The target is a bacterial protein of the nuclear transport factor 2 family. The site combines a helical surface with a neighboring loop and the strand that follows it.

Target sequence: MSNQHITRPDIDQLLAFLPKFEDPGFEPIERWAGGTQASGALTWPYPIYAPEVMAFFSLAGQLPWNDYSYNPAEAGAMLQDDVLIASASFDQIRVMLTGCVRGERFSDGYWGAVLREGRIQLILRRLAALRDTVP

Starting nanobody (VHH): EVQLVESGGGLVQAGGSLRLSCAASGFTVSEYKMYWYRQAPGKQRVVVASIFTTGLPAYSNSVKGRFTISRDNAKNTVYLQMNSLKPEDTAVYYCARPGPGPTGDDRHWGQGTQVTVSS

Residues are numbered sequentially along each chain, not by an antibody scheme. All structures and effects on binding are computed, not measured.

At the start, the binder's CDR2 lies against the helical surface, while CDR1, CDR3 and the framework reach the loop spanning target Pro24 to Glu27. Each variant carries substitutions in the binder and is compared with its parent, the best design so far.

What do Lys33→Arg in CDR1 and Ser50→Ile in CDR2 do to the starting design?

Prediction: Computed binding is weaker. In the parent, Lys33 rests against target Arg116 and Ser50 against target Pro24. The variant cannot be placed reliably, so its contacts are unknown. The larger side chains may crowd the interface, and either could be responsible.

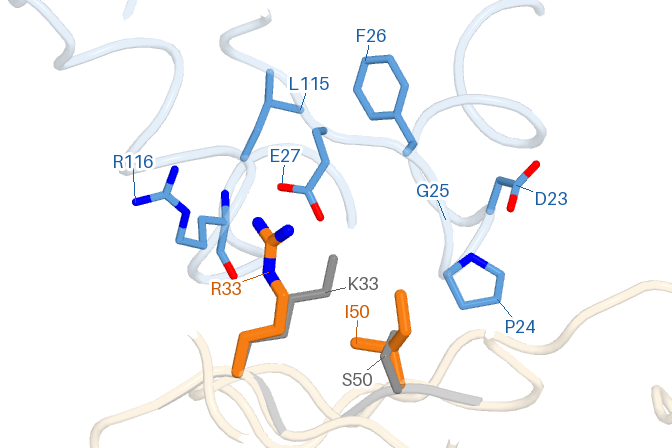
Lys33→Arg and Ser50→Ile are overlaid on the parent's pose near target Pro24 and Arg116, with old side chains gray, new ones orange and target residues blue. These views use one predicted model apiece and draw its polar contacts as dashes; the text goes by what most predictions agree on, which may be fewer bonds.

How does CDR2 respond to Phe52→Leu with Pro57→Ile?

Prediction: Modelled affinity falls. Phe52 lies across target Arg116, Glu117, Gly118 and Gln121, whereas Pro57 only grazes target Arg125. No dependable complex emerges. Gly118 leaves the target backbone exposed, and leucine probably covers it less well than a flat ring does; losing proline may also loosen CDR2.

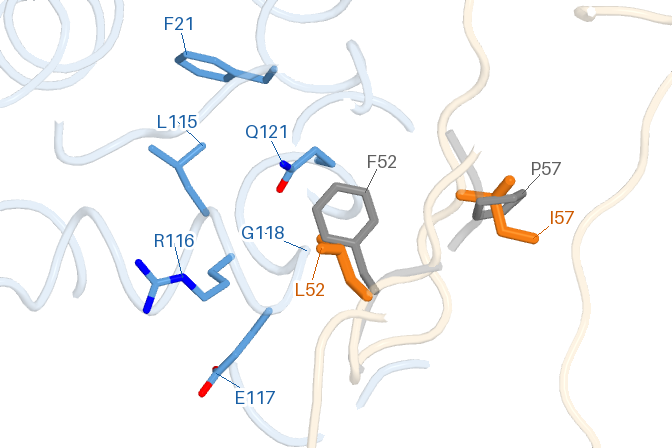
Phe52→Leu and Pro57→Ile are overlaid on the parent's pose beside target Arg116, Gly118 and Gln121.

What follows from Phe52→Ile and Thr54→Asp, both in CDR2?

Prediction: Binding is expected to weaken, and the binder's placement becomes uncertain. Thr54 hydrogen-bonds to the backbone of target Glu117 and touches target Asp82, Gly118, Arg119 and Leu122. Aspartate would bring negative charge close to two acidic residues, which could compound the loss of the ring.

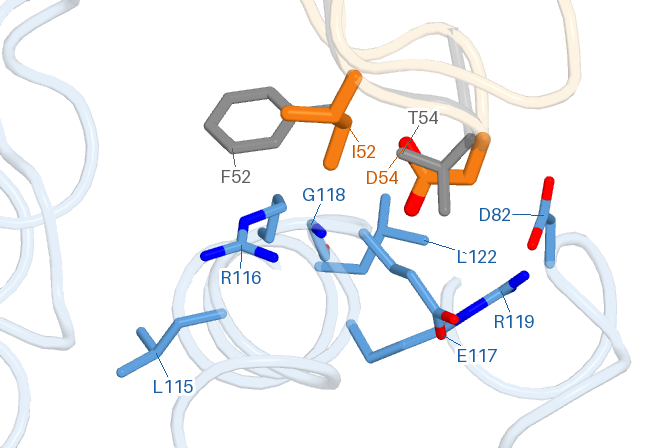
Phe52→Ile and Thr54→Asp appear on the parent's pose with target Asp82, Glu117 and Arg119.

Suppose Phe52→Ile comes with Tyr59→Leu, also in CDR2. What happens?

Prediction: Computed affinity again falls. Tyr59 only brushes target Glu22 and Pro24, so the well-engaged Phe52 seems the costlier loss. Without a trustworthy structure for the variant, this remains an inference.

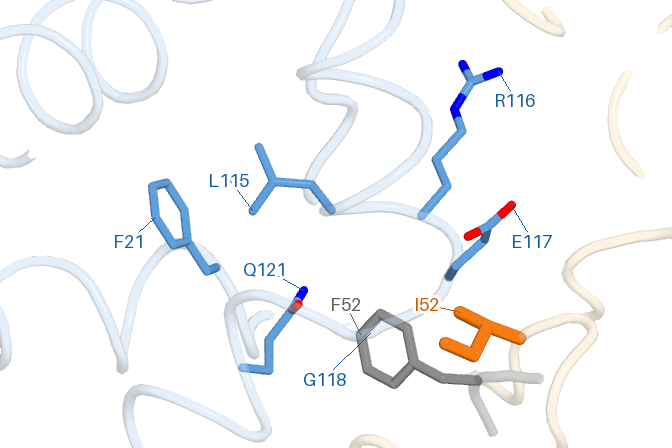
Phe52→Ile is shown with target Phe21, Arg116, Gly118 and Gln121.

What is the effect of Phe52→Gly and Leu56→Asp in CDR2?

Prediction: Modelled binding is weaker, with no clear arrangement of the two chains. Leu56 normally leans on target Gln121 and Arg125, whose side chains offer nonpolar stems. Aspartate might pair with the arginine, but it gives up hydrophobic surface, while glycine removes the nearby ring altogether.

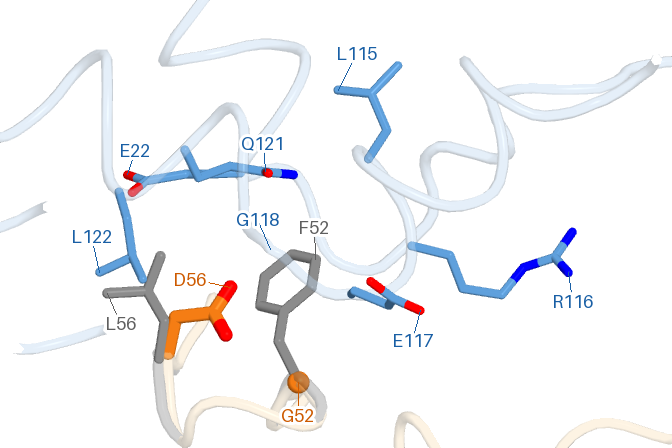
Phe52→Gly and Leu56→Asp are set on the parent's pose near target Gly118, Gln121 and Leu122.

How do Gly104→Lys and Arg107→Lys in CDR3 fare?

Prediction: Computed binding is stronger, and this variant becomes the parent. Gly104 has no lasting contact, but Lys104 lies against target Glu27 and Glu30 and forms a backbone-to-backbone hydrogen bond with Glu30. Lys107 keeps the salt bridge to Glu27 that arginine makes. Extra positive charge beside this acidic patch plausibly helps, although neither substitution is tested alone.

Elsewhere, binder Lys33 gains a hydrogen bond to the backbone of target Phe26, and framework Val47 reaches target Gly25. Binder Thr54 and Pro102 lose their packing against target Gly118 and Trp32, respectively.

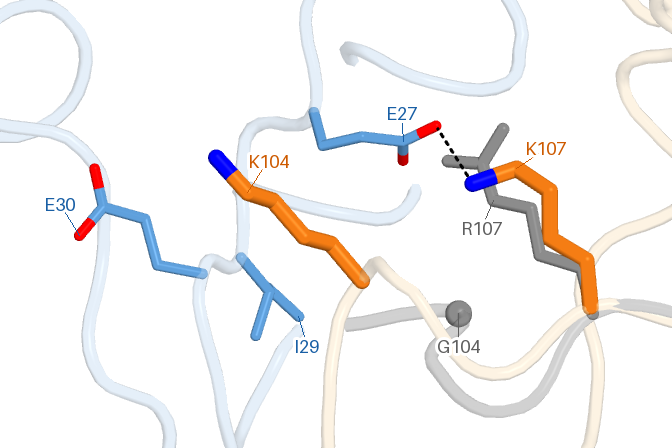
Gly104→Lys and Arg107→Lys are shown near target Glu27, Ile29 and Glu30, with the old binder overlaid on the new pose.

On this parent, what comes of Lys33→Trp and Phe52→Leu?

Prediction: Modelled affinity falls sharply. Lys33 hydrogen-bonds to the backbone of target Pro24 and Phe26, a role that a bulky, rigid indole is unlikely to fill. The ring at binder position 52 is lost too, and the variant finds no convincing fit.

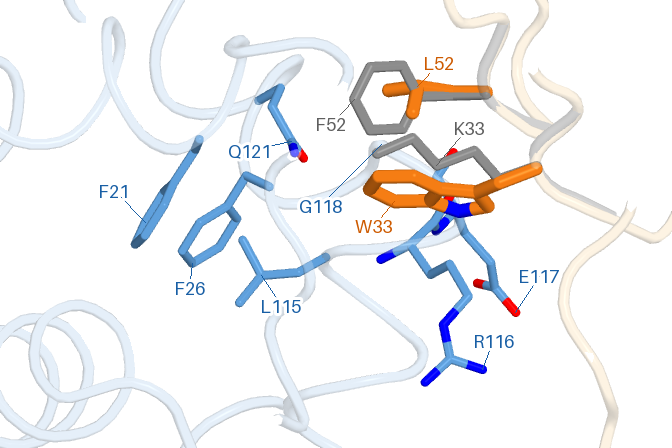
Lys33→Trp and Phe52→Leu are overlaid on the parent's pose near target Phe26, Arg116 and Gly118.

What happens when Phe52→His and Ala58→Phe in CDR2 join Pro98→Glu in CDR3?

Prediction: Binding is expected to be much weaker, and no reliable structure is available to explain it. Histidine keeps a flat ring at position 52, but a smaller and more polar one. Ala58 sits against target Pro24, where phenylalanine may be too large. Pro98 only skims target Arg116, and any attraction between that arginine and the new glutamate is evidently not enough.

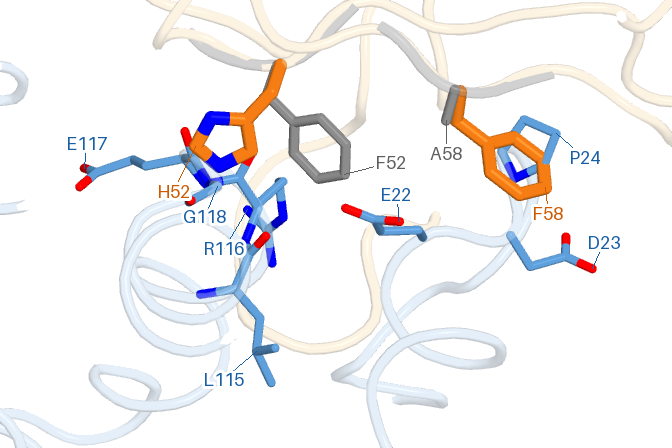
Phe52→His and Ala58→Phe are placed on the parent's pose with target Glu22, Pro24, Arg116 and Gly118.

What if Phe52→Leu is paired with Lys33→Arg?

Prediction: Computed binding is far weaker, and the new contacts cannot be established. Arginine preserves the charge of Lys33, yet that does not suffice in this pair. Its broad tip may suit the target loop's backbone poorly, or leucine's reduced cover of the helical surface may account for the loss.

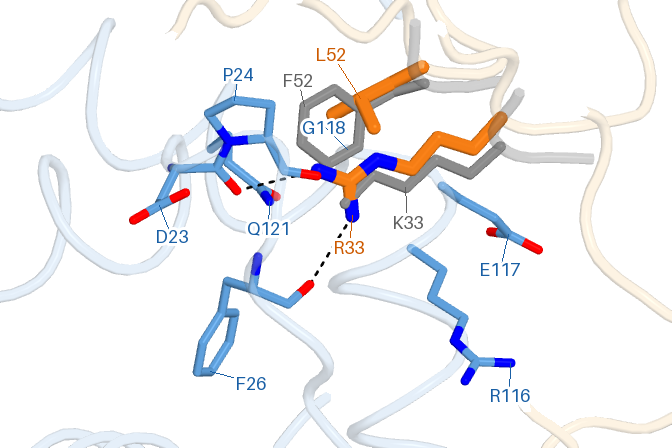
Phe52→Leu and Lys33→Arg are shown with target Pro24, Phe26 and Gly118.

How does the combination of Lys33→Ile, Phe52→Leu and Ala58→Gly compare with the parent?

Prediction: There is a large fall in modelled affinity, and the binder's position is unresolved. Isoleucine's side chain cannot donate the hydrogen bonds that Lys33 gives to the target loop, and glycine removes the methyl group that meets target Pro24. With Phe52 replaced as well, both the loop and the helical surface probably lose support.

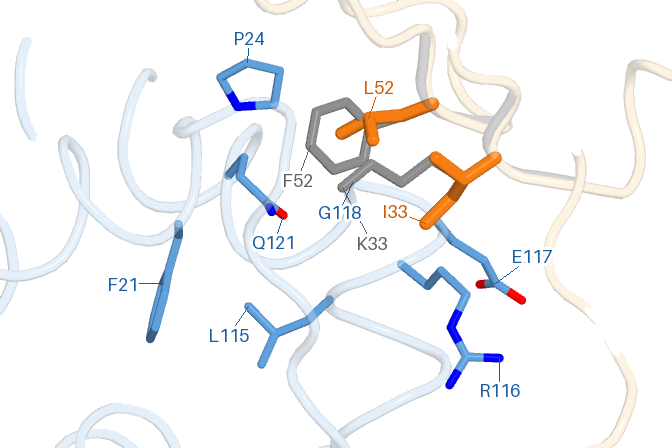
Phe52→Leu and Lys33→Ile are laid over the parent's pose near target Pro24, Arg116 and Gly118.

What results from Tyr59→His in CDR2 with Pro102→Gly and Lys104→Arg in CDR3?

Prediction: Computed affinity rises sharply, and all three substitutions pass into the new parent. His59, like the tyrosine, only grazes target Pro24. Pro102 makes a backbone-to-backbone hydrogen bond with target Trp32, whereas Gly102 merely brushes target Glu27, Ile29 and Arg116; the backbone of neighboring Gly101 now bonds to Trp32 instead. Arg104 stays against target Glu27 but gives up lysine's contacts with Glu30.

Glycine's flexibility may let CDR3 settle more comfortably along the target strand. Still, the contacts alone do not explain so large a gain, and no single substitution can be credited.

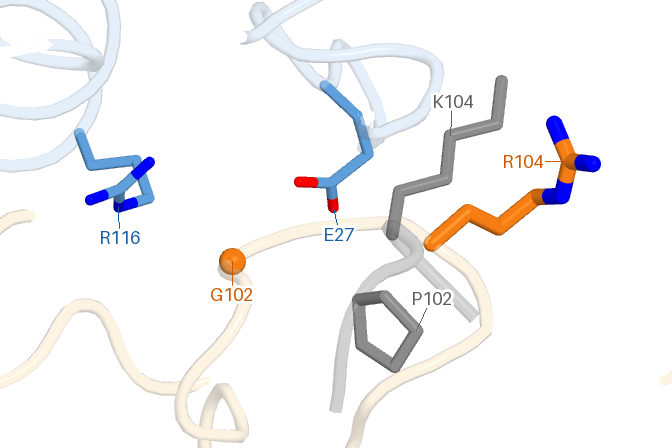
Pro102→Gly and Lys104→Arg are shown with target Glu27 and Arg116, with the old binder overlaid on the new pose.

Starting from this parent, what do Phe52→Met in CDR2 and Thr103→Arg in CDR3 do?

Prediction: Modelled binding is far weaker. In the parent, Phe52 covers target Leu115, Arg116, Glu117, Gly118 and Gln121, but methionine reaches only the last three. Thr103 rests on target Ile29 and Glu30, while arginine leaves both and just skims target Trp32. Binder Ser50 also loses its hydrogen bond to the backbone of target Pro24, and a new contact between binder Ala58 and target Glu22 does not compensate. Both flexible replacements appear to fit less closely, so either may contribute.

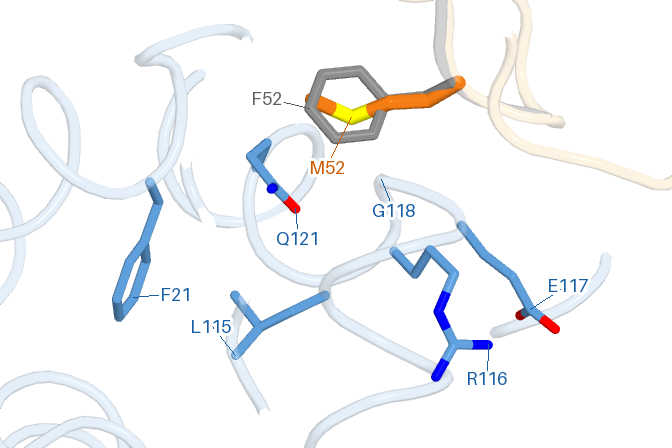
Phe52→Met is shown among target Leu115, Arg116, Glu117, Gly118 and Gln121.

What is the outcome of Ser50→Asn, Phe52→Thr and Thr103→Met together?

Prediction: Expected affinity falls steeply, with no credible complex. Ser50 both touches target Pro24 and hydrogen-bonds to its backbone, a close fit that the longer asparagine may spoil. Threonine is probably too small to span the surface under Phe52, and methionine may sit less neatly on the target strand than the compact Thr103.

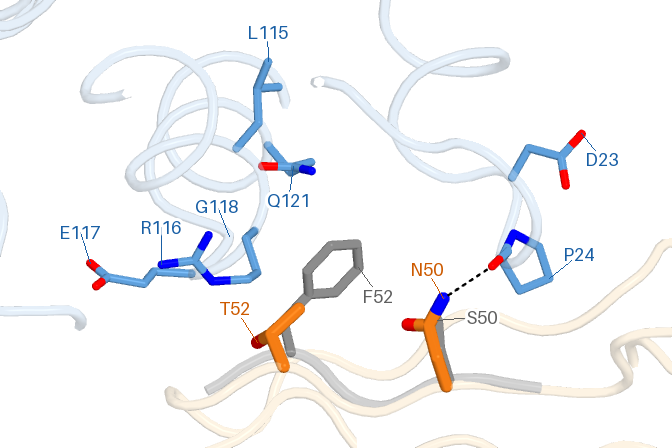
Phe52→Thr and Ser50→Asn appear with target Pro24, Arg116, Gly118 and Gln121.

How do Phe52→Asn and Thr54→His affect the design?

Prediction: Computed binding becomes much weaker, and the variant's contacts are uncertain. Asparagine puts a small polar amide in place of a broad hydrophobic face. Thr54 sits among target Asp82, Arg119 and Leu122 while bonding to the backbone of Glu117, and a histidine ring may be too bulky to preserve that geometry.

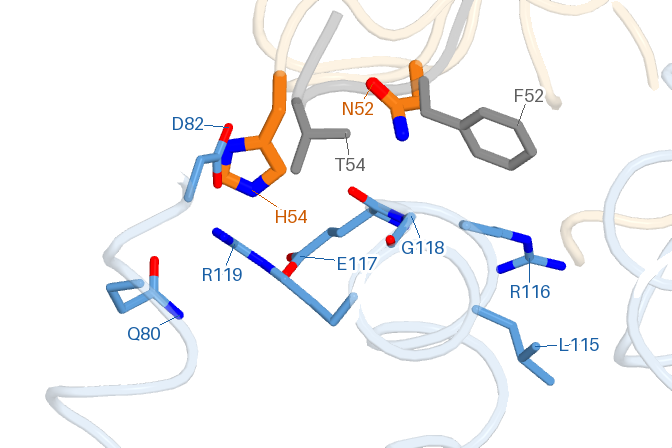
Thr54→His and Phe52→Asn are shown beside target Asp82, Glu117, Gly118 and Arg119.

What happens with His59→Tyr in CDR2 and Thr103→Pro in CDR3?

Prediction: Modelled affinity falls a long way, and the chains have no well-defined arrangement. His59 has little contact with the target, and tyrosine occupies this position in earlier parents, so proline is the likelier cause. It would replace the threonine lying on target Ile29 and Glu30, remove a backbone NH and constrain CDR3. A contribution from position 59 cannot be excluded.

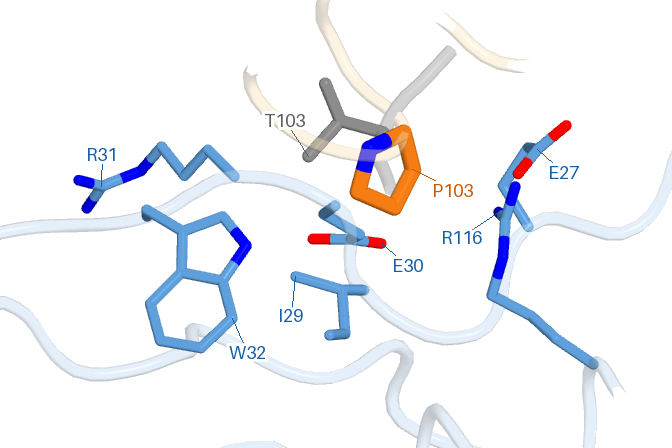
Thr103→Pro is shown with target Ile29, Glu30, Arg31 and Trp32.

Where do Thr53→Tyr and His59→Arg, both in CDR2, leave the design?

Prediction: Much weaker binding is expected. Thr53 touches target Glu117 and hydrogen-bonds to its backbone, and tyrosine's hydroxyl probably lies too far out to do the same. Arginine adds length and charge where His59 hardly meets target Pro24. With no dependable structure, the two effects cannot be separated.

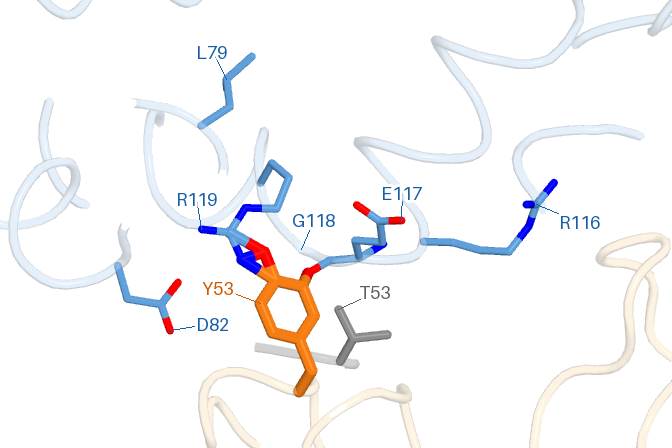
Thr53→Tyr is shown near target Leu79, Asp82 and Glu117.

What do Tyr35→Met in CDR1 and Leu56→Asp and His59→Tyr in CDR2 bring about?

Prediction: Computed affinity falls greatly, and the binder cannot be positioned with confidence. Methionine lacks the hydroxyl that lets Tyr35 hydrogen-bond to target Glu27. Aspartate gives up leucine's nonpolar surface against target Gln121 and Arg125. Either loss could matter, as could the return to tyrosine at position 59.

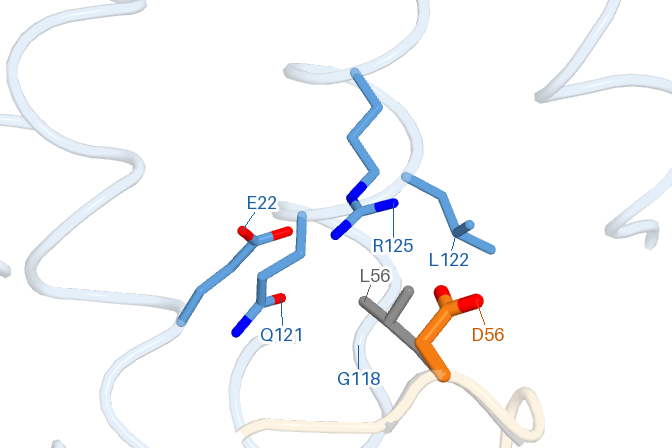
Leu56→Asp is overlaid on the parent's pose near target Gln121, Leu122 and Arg125.

The best design overall is the variant that introduces Tyr59→His, Pro102→Gly and Lys104→Arg. Relative to the start it carries Tyr59→His, Pro102→Gly, Gly104→Arg and Arg107→Lys. Its predicted binding is far stronger, and its interface is modelled with confidence.

Final nanobody: EVQLVESGGGLVQAGGSLRLSCAASGFTVSEYKMYWYRQAPGKQRVVVASIFTTGLPAHSNSVKGRFTISRDNAKNTVYLQMNSLKPEDTAVYYCARPGPGGTRDDKHWGQGTQVTVSS

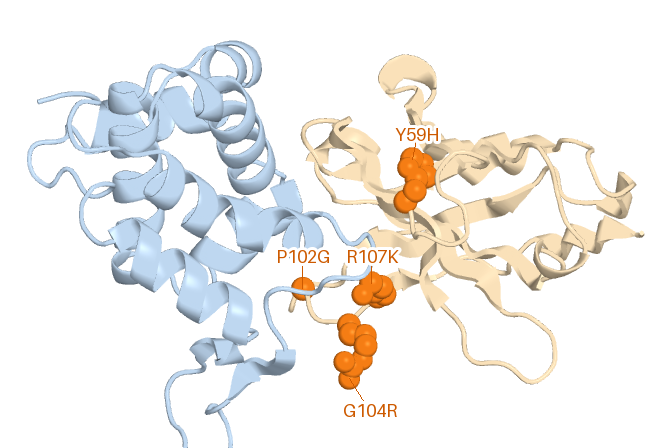
The whole final complex is shown with the target pale blue, the binder pale orange and the side chains that differ from the start as orange spheres.

On the target's helical surface, the predictions favor a flat, hydrophobic ring at binder position 52, covering target Leu115 through Gly118 and Gln121. Every variant that replaces Phe52 has weaker predicted binding, although each also carries another substitution. Beside it, the favored design has small hydrogen-bonding residues, Thr53 and Thr54, at the backbone of target Glu117, and nonpolar Leu56 against target Gln121 and Arg125.

Along the loop and strand, the predictions favor compact binder residues around target Pro24, namely Val47, Ser50 and Ala58. Target Glu27 is met by a hydrogen-bond donor, Tyr35, and by positive side chains at positions 104 and 107. In CDR3, flexible Gly101 and Gly102 accompany a backbone hydrogen bond to target Trp32, and Thr103 rests on target Ile29 and Glu30. Lys33 and His59 are best kept, though the final contacts do not show why.

Judging from substitutions made in combination, the predictions argue against replacing Phe52, adding bulk at binder positions 50, 53, 54 or 58, placing aspartate at 54 or 56, removing the donor at 35, and putting proline or a long side chain at 103.